# Varying a nanobody against dihydrofolate reductase

A helix-borne glutamate, a negative charge among largely nonpolar neighbours, was the most distinctive residue of this site on a gammaproteobacterial dihydrofolate reductase. All structures and effects on binding described here were computed, not measured in a laboratory.

Target: MSVNYSLVAARSRNHIIGRDADIPWQVKGEQALFKKITLGGCLVMGRRTFESIGRPLPGRISIVVTRQNDYKPEGCLVAHDIEEGLKQAEASERPIFVIGGGELYAATLARAQRVHLTTIDLEVEGNVFFPQFPTDAFTCTHTEHFQSNHNYCYQIFDRNQTEVP

Starting nanobody: EVQLVESGGGLVQPGGSLRLSCAASGFSLNTRFMSWVRQAPGKGLEWIGRIFGLGETYYNPSLKSLVTISRDNSKNTLYLQMNSLRAEDTATYYCATKGSRLYLEGAKDYWGQGTTVTVSS

Co-folded model of the target and the binder:
């Protein structure tokens, strides 16, 4: 599949993107950044990521990847594996964003053309990590710092034309 | 309209057990995660655990051996079973649609009014 897509993720300083059993925390401004990046696009996500959001996000097409045959959340498209999800997303003719969770990031990072990565300046306990970033496959093309209740740094990484598996 | 109503709180002896209920309306538990959270008097909020739409559960590691989250989809009701209760488990217990999200915008968080559990001899 030669679908062109980006990942969008936020992680803590110690690379945590989530936790099985976690106390929620909030970072002012970070969700607005997510909206700015993704508005008008097609979002490809796992079922638990969708359930954490709680609804299809306005102004975007939502594709939920799950192997559950009878999972039919209202207002969403459903795909039964990532390749089906990316193909449905391509048919939308919108920018495609993979937005998590950890398994989906791990399955899609190797072929992503762009990664939007926000690193939040806090360390947290957790057990869901953003995949190890293959630094030789990407170049950081944008860095922007934000001050908030927790400071954060937004970076865009673009895939190099040379890829080492 | 989303509503969450907790019940089942009360006075219980140390070492006892209690099951709390959270009746949900305005959405289906099948497609949305739910959390249990508690607040002891004079303390901050403490997350207990969550359950996703297919029934998988995750717990605060410090509470995992003491609590069990379950649900009944036919009644659209969430449960918290608590065992071997101690005085420090005295708190107001809430069910909520509050999630742990680092960056994702989401639907409005809804909270129940809470049900109070007192553990006293």
């Amino acid at each position: 599949m030669s679908v062109n897509y980006s990942l969008v993720a936020a992680r803590s300083r110690n690379h945590i993107i989530g936790r099985d059993a976690d106390i929620p925390w909030q970072v002012k401004g970070e969700q607005a950044l997510f909206k700015k990046i993704t508005l008008g696009g097609c979002l490809v996500m796992g079922r638990r990521t969708f359930e954490s959001i709680g609804r299809p996000l306005p102004g975007r097409i939502s594709i939920v990847v799950t192997r559950q045959n009878d999972y039919k959340p209202e207002g969403c498209l459903v795909a039964h594996d990532i390749e089906e999800g990316l193909k449905q997303a391509e048919a939308s003719e919108r920018p495609i964003f993979v937005i998590g969770g950890g398994e989906l990031y791990a399955a899609t990072l190797a072929r992503a053309q762009r990664v939007h990565l926000t690193t939040i300046d806090l360390e947290v306990e957790g057990n869901v990590f953003f995949p190890q970033f293959p630094t030789d496959a990407f170049t950081c093309t944008h860095t922007e710092h934000f001050q908030s209740n927790h400071n954060y740094c937004y970076q865009i990484f673009d895939r190099n034309q040379t890829e080492v598996p | 309209e989303v509503q969450l109503v907790e019940s089942g709180g009360g006075l219980v002896q140390p070492g006892g057990s209690l099951r709390l209920s959270c009746a949900a309306s305005g959405f289906s538990l099948n497609t949305r995660f739910m959390s249990w959270v508690r607040q002891a008097p004079g303390k901050g909020l403490e997350w207990i655990g969550r359950i996703f739409g297919l029934g998988e559960t995750y717990y605060n590691p410090s509470l995992k051996s003491l609590v069990t989250i379950s649900r009944d989809n036919s009644k659209n009701t969430l449960y918290l079973q608590m065992n071997s209760l101690r005085a420090e488990d005295t708190a107001t217990y809430y069910c909520a649609t509050k999630g742990s999200r680092l960056y994702l915008e989401g639907a409005k968080d809804y909270w129940g009014q809470g049900t109070t559990v007192t553990v006293s001899s």

Numbering ran sequentially along each chain, with no antibody scheme. In the starting design, the first running best, CDR1 and CDR2 lay around the target's Arg47 to Gly54, while CDR3 reached toward its Val8, Trp25 and Phe34.

Round 1. The binder's CDR3 changed serine 100 to aspartate and arginine 101 to glycine. The serine had grazed target Asp22 and Ile23, and the arginine had rested on target Ser52. Predicted binding was reduced, and no reliable pose emerged. An acid near Asp22 may have been repelled, or glycine may have loosened the loop.

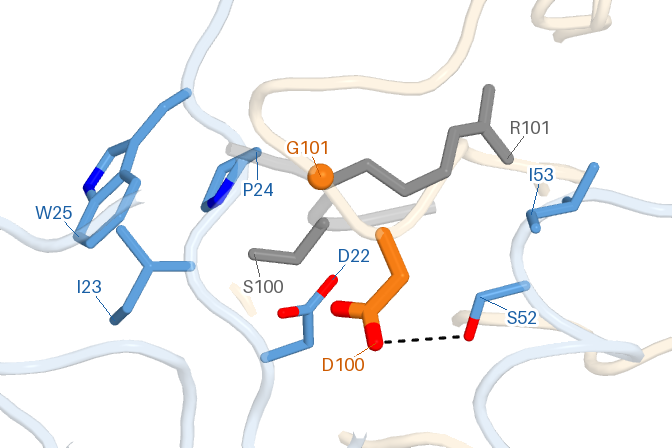
Serine 100 to aspartate and arginine 101 to glycine near target Asp22 and Ser52, with old side chains gray, new ones orange and target residues blue. Only one of the repeated predictions is pictured each time, with dashes for its possible hydrogen bonds; some don't hold up in repeat predictions, and the text doesn't count them.

Round 2. The changes were leucine 54 to threonine in CDR2 and glycine 99 to isoleucine in CDR3. The leucine had lain against target Arg47 and Gln68, while the glycine had no steady partner. A large predicted loss followed. The binder could not be placed confidently, leaving lost packing and a crowded CDR3 as possible causes.

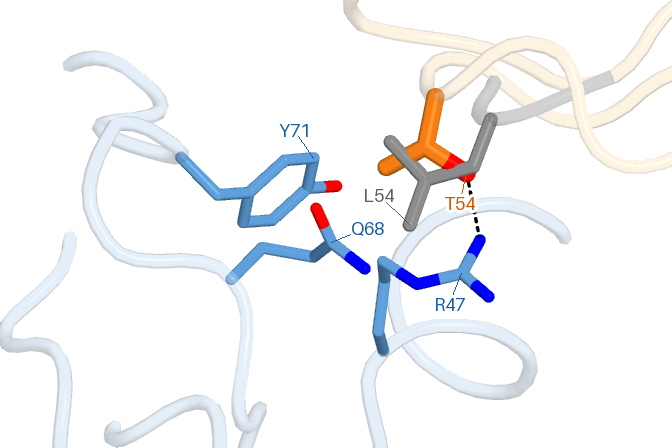
Leucine 54 to threonine beside target Arg47, Gln68 and Tyr71.

Round 3. Threonine 31 to valine in CDR1 came with phenylalanine 52 to tyrosine in CDR2. The threonine had touched target Tyr71 and Pro73, the phenylalanine target Arg48 and Glu51. Predicted binding was essentially unchanged, and neither change was kept. Both replacements held the same contacts, probably through similar shape, although binder Tyr103 lost its hydrogen bond to target Val8 and its contact with target Phe34.

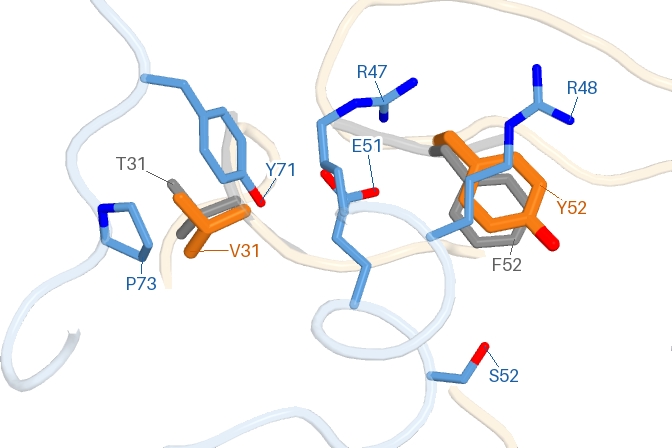
Threonine 31 to valine and phenylalanine 52 to tyrosine among target Arg48, Glu51, Tyr71 and Pro73.

Round 4. A single change, threonine 31 to proline, altered the same contact with target Tyr71 and Pro73. Predicted binding stayed about level, so the start remained the running best. Proline leaned on target Phe50 instead, suggesting that this position tolerated different small side chains.

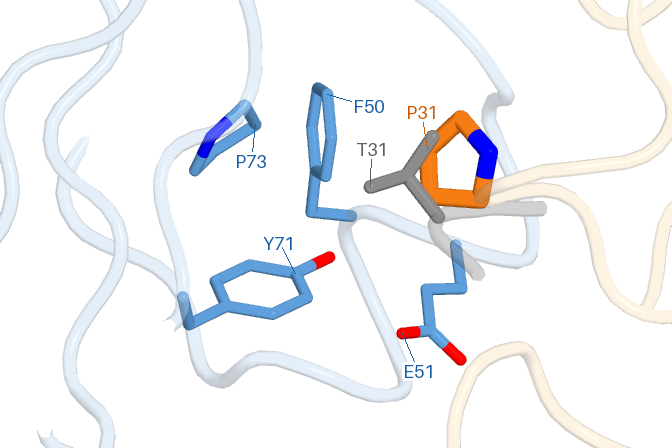
Threonine 31 to proline near target Phe50, Tyr71 and Pro73.

Round 5. Glycine 53 to asparagine in CDR2 was paired with alanine 107 to leucine in CDR3. Their backbones had hydrogen-bonded to target Glu51 and Ile53, respectively, and the alanine had also nestled against target Gly54 and Arg55. The pair was predicted to weaken binding greatly. No dependable pose remained, perhaps because larger side chains could not fit where the backbone approached so closely.

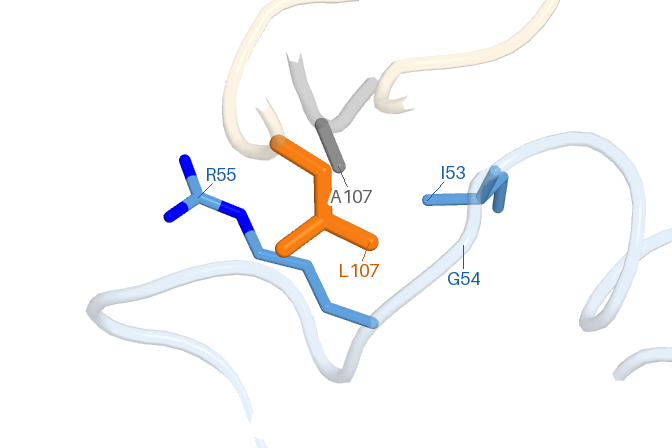
Alanine 107 to leucine, overlaid on the earlier pose, beside target Ile53, Gly54 and Arg55.

Round 6. CDR3 changed tyrosine 103 to phenylalanine and glutamate 105 to alanine. The tyrosine had touched target Phe34 and hydrogen-bonded to the target's Val8 backbone and Tyr105. The glutamate had lain along target Lys35 and Leu57, with a salt bridge to target Arg60. The result was a predicted loss, with an uncertain pose. Removing either the hydroxyl or the charge could have cost polar anchoring.

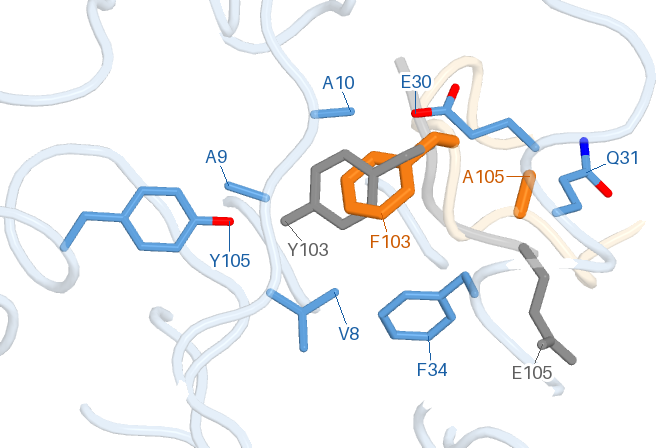
Tyrosine 103 to phenylalanine and glutamate 105 to alanine, with target Val8, Phe34 and Tyr105.

Round 7. Next in CDR3 came glycine 99 to aspartate and leucine 102 to arginine. The glycine had made no lasting contact, and the leucine had sat against target Ala10 and Trp25. Predicted binding was improved, and this variant became the running best. The pose shifted, with binder Asp99 forming a salt bridge to target Arg55 and binder Arg102 another to target Glu30. Together these probably outweighed the lost hydrogen bonds of binder Tyr103 and the approach of binder Arg32 to the like-charged Arg55.

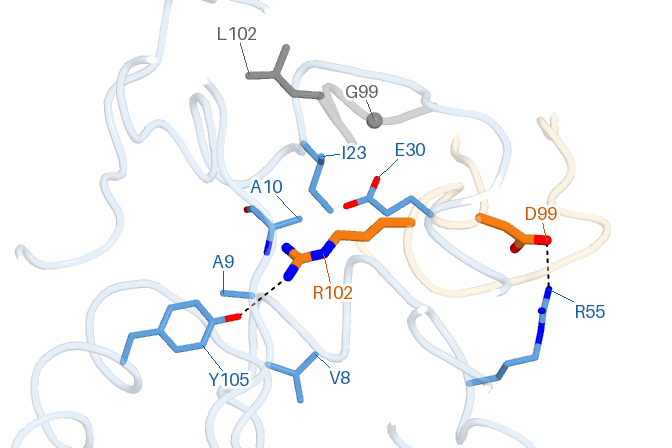
Glycine 99 to aspartate and leucine 102 to arginine near target Glu30 and Arg55, with the old binder overlaid on the new pose.

Round 8. Phenylalanine 52 to valine accompanied arginine 102 to leucine. The ring had covered target Ala21, Arg48 and Glu51, while the arginine had met target Ala10, Ile23 and Glu30. Predicted binding was sharply reduced, and the pose was unresolved. Valine offered less packing surface and leucine could not form a salt bridge, so either may have contributed.

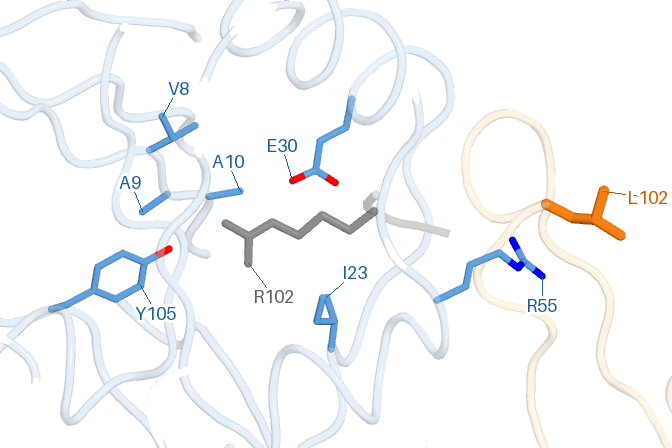
Arginine 102 to leucine, overlaid on the earlier pose, among target Ala10, Ile23 and Glu30.

Round 9. CDR1 changed phenylalanine 33 to leucine, replacing a ring that had touched target Ser52. This brought a large predicted gain and was carried forward. Leucine contacted both Ser52 and target Glu51, its backbone hydrogen-bonded to that of Glu51, and binder Arg50 reached target Ala21. The smaller side chain likely let the two backbones draw closer.

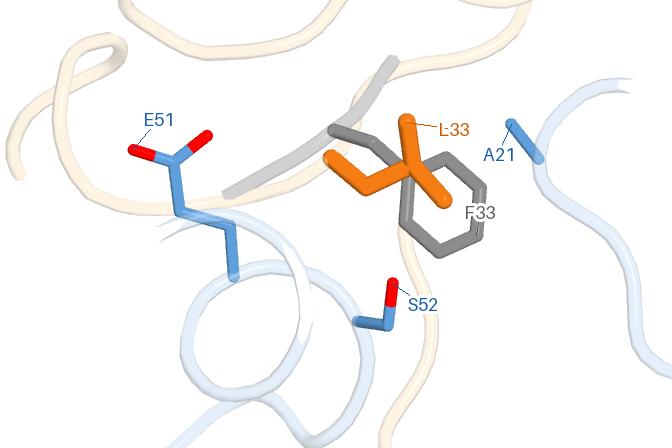
Phenylalanine 33 to leucine beside target Ala21, Glu51 and Ser52.

Round 10. The changes were serine 100 to glutamine and arginine 102 to alanine. The serine had brushed target Ser52 and Ile53, and the arginine had touched target Ile23 while pairing with target Glu30. They were predicted to weaken binding substantially, with no trustworthy pose. Alanine removed the charge that suited Glu30, and glutamine may have been too bulky.

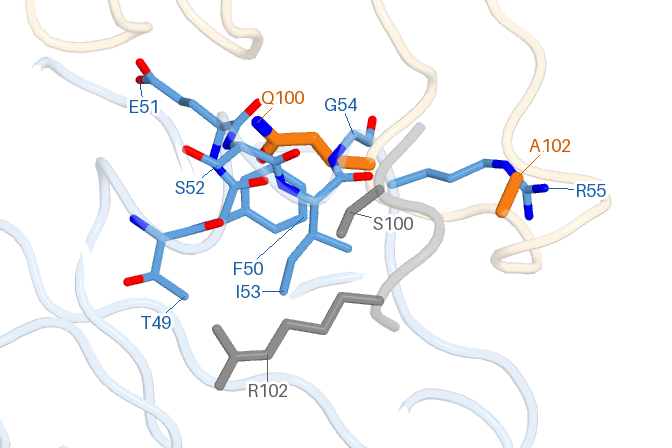
Serine 100 to glutamine and arginine 102 to alanine, overlaid on the earlier pose, with target Ser52 and Ile53.

Round 11. The same residues, with the same contacts, changed differently: serine 100 to aspartate and arginine 102 to lysine. The predicted loss was large, and the binder's placement was unclear. Lysine kept the charge but may have lacked arginine's reach and hydrogen-bonding geometry. The aspartate, also present in round 1, could equally have been responsible.

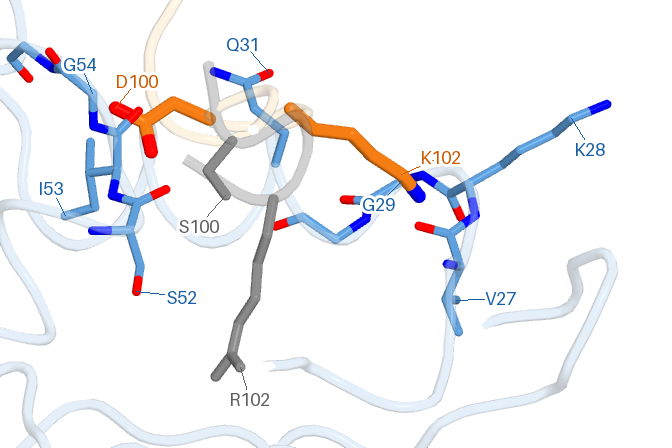
Serine 100 to aspartate and arginine 102 to lysine, overlaid on the earlier pose, near target Glu30 and Ile53.

Round 12. Aspartate 99 to glutamate came with glycine 106 to glutamate, both in CDR3. The aspartate had paired with target Arg55, while the glycine had lacked a stable contact. The combination was predicted to strengthen binding, and both entered the running best. Binder Glu99 kept the salt bridge and also lay against Arg55, which binder Glu106 only skimmed. Longer reach, extra negative charge or both may have helped.

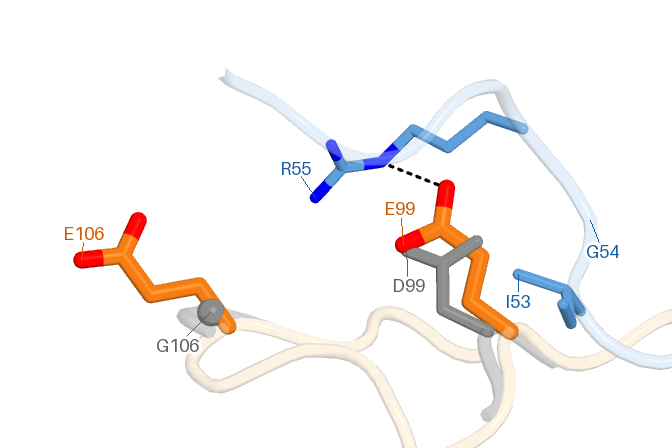
Aspartate 99 to glutamate and glycine 106 to glutamate near target Arg55.

Round 13. CDR2 changed phenylalanine 52 to tryptophan and leucine 54 to tryptophan. The phenylalanine had contacted target Ala21, Arg48 and Glu51, the leucine target Arg47 and Gln68. Predicted binding was greatly reduced. Binder Trp52 kept its partners and Trp54 met target Arg47, Arg48 and Glu51, but binder Leu33 lost its backbone bond and its contact with target Ser52. The added bulk probably displaced CDR1.

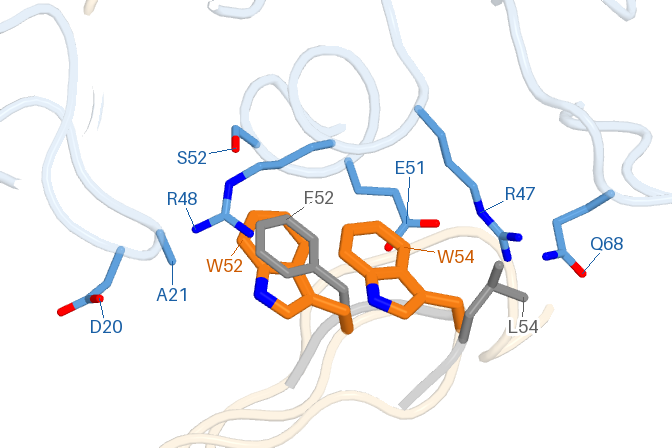
Phenylalanine 52 to tryptophan and leucine 54 to tryptophan among target Arg47, Arg48 and Glu51.

Round 14. Threonine 31 to valine was combined with glutamate 99 to glycine. The threonine had rested on target Tyr71 and Pro73, and the glutamate had paired with target Arg55. A predicted loss resulted. Valine kept its contacts, but the salt bridge vanished, as did the backbone bond between binder Ser100 and target Ile53. Since valine had been tolerated in round 3, glycine was the likelier cause.

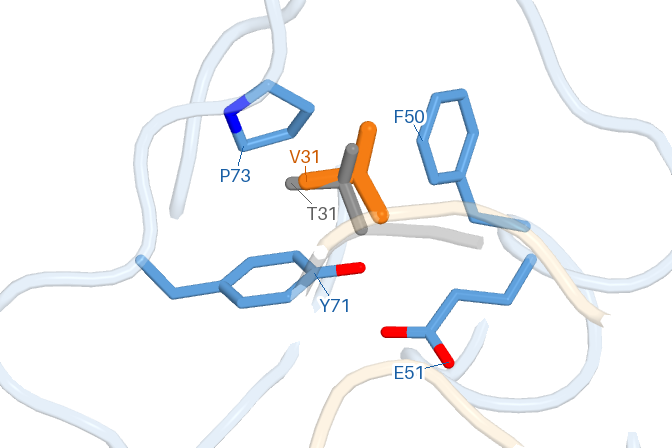
Threonine 31 to valine beside target Tyr71 and Pro73.

Round 15. Phenylalanine 52 to asparagine was paired with arginine 101 to histidine. The ring had pressed on target Ala21, Arg48 and Glu51, while the arginine had scarcely reached target Gln26 and Gln31. The changes were predicted to weaken binding severely. Histidine stayed equally peripheral, asparagine made only faint contact, and binder Leu33 again lost its backbone bond. The missing ring seemed the likelier explanation.

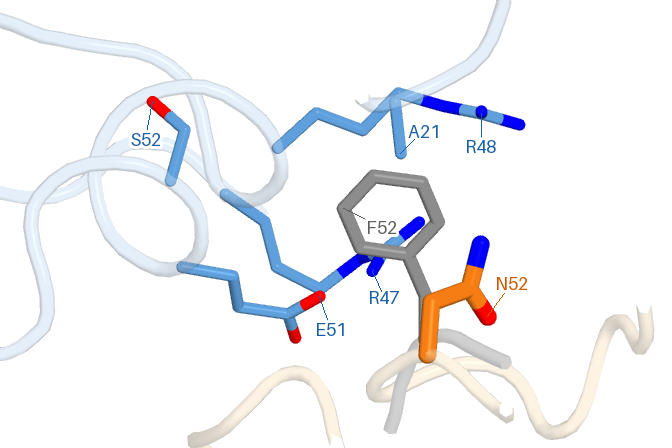
Phenylalanine 52 to asparagine near target Ala21, Arg48 and Glu51.

The best design overall came from round 12, a large predicted gain over the start. It carried phenylalanine 33 to leucine, glycine 99 to glutamate, leucine 102 to arginine and glycine 106 to glutamate.

Final nanobody: EVQLVESGGGLVQPGGSLRLSCAASGFSLNTRLMSWVRQAPGKGLEWIGRIFGLGETYYNPSLKSLVTISRDNSKNTLYLQMNSLRAEDTATYYCATKESRRYLEEAKDYWGQGTTVTVSS

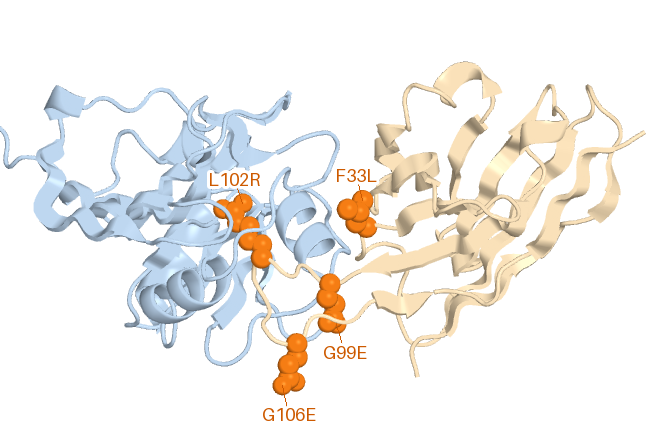
The whole final complex, with the target pale blue, the binder pale orange and side chains that differ from the start as orange spheres.

Against this target, the predictions favored matched charges in CDR3: arginine at binder position 102 for target Glu30, and an acid at 99 for target Arg55, best as glutamate alongside another at 106. Around target Glu51, they favored leucine at binder position 33, the only gain isolated by a single change, and a phenylalanine-sized ring at 52. Binder position 31 tolerated small substitutes. They disfavored shrinking residue 52, placing tryptophans at 52 and 54, enlarging the binder's Gly53 and Ala107, replacing its Ser100, and stripping polar groups from its Tyr103 and Glu105, though each of these cautions rested on paired changes.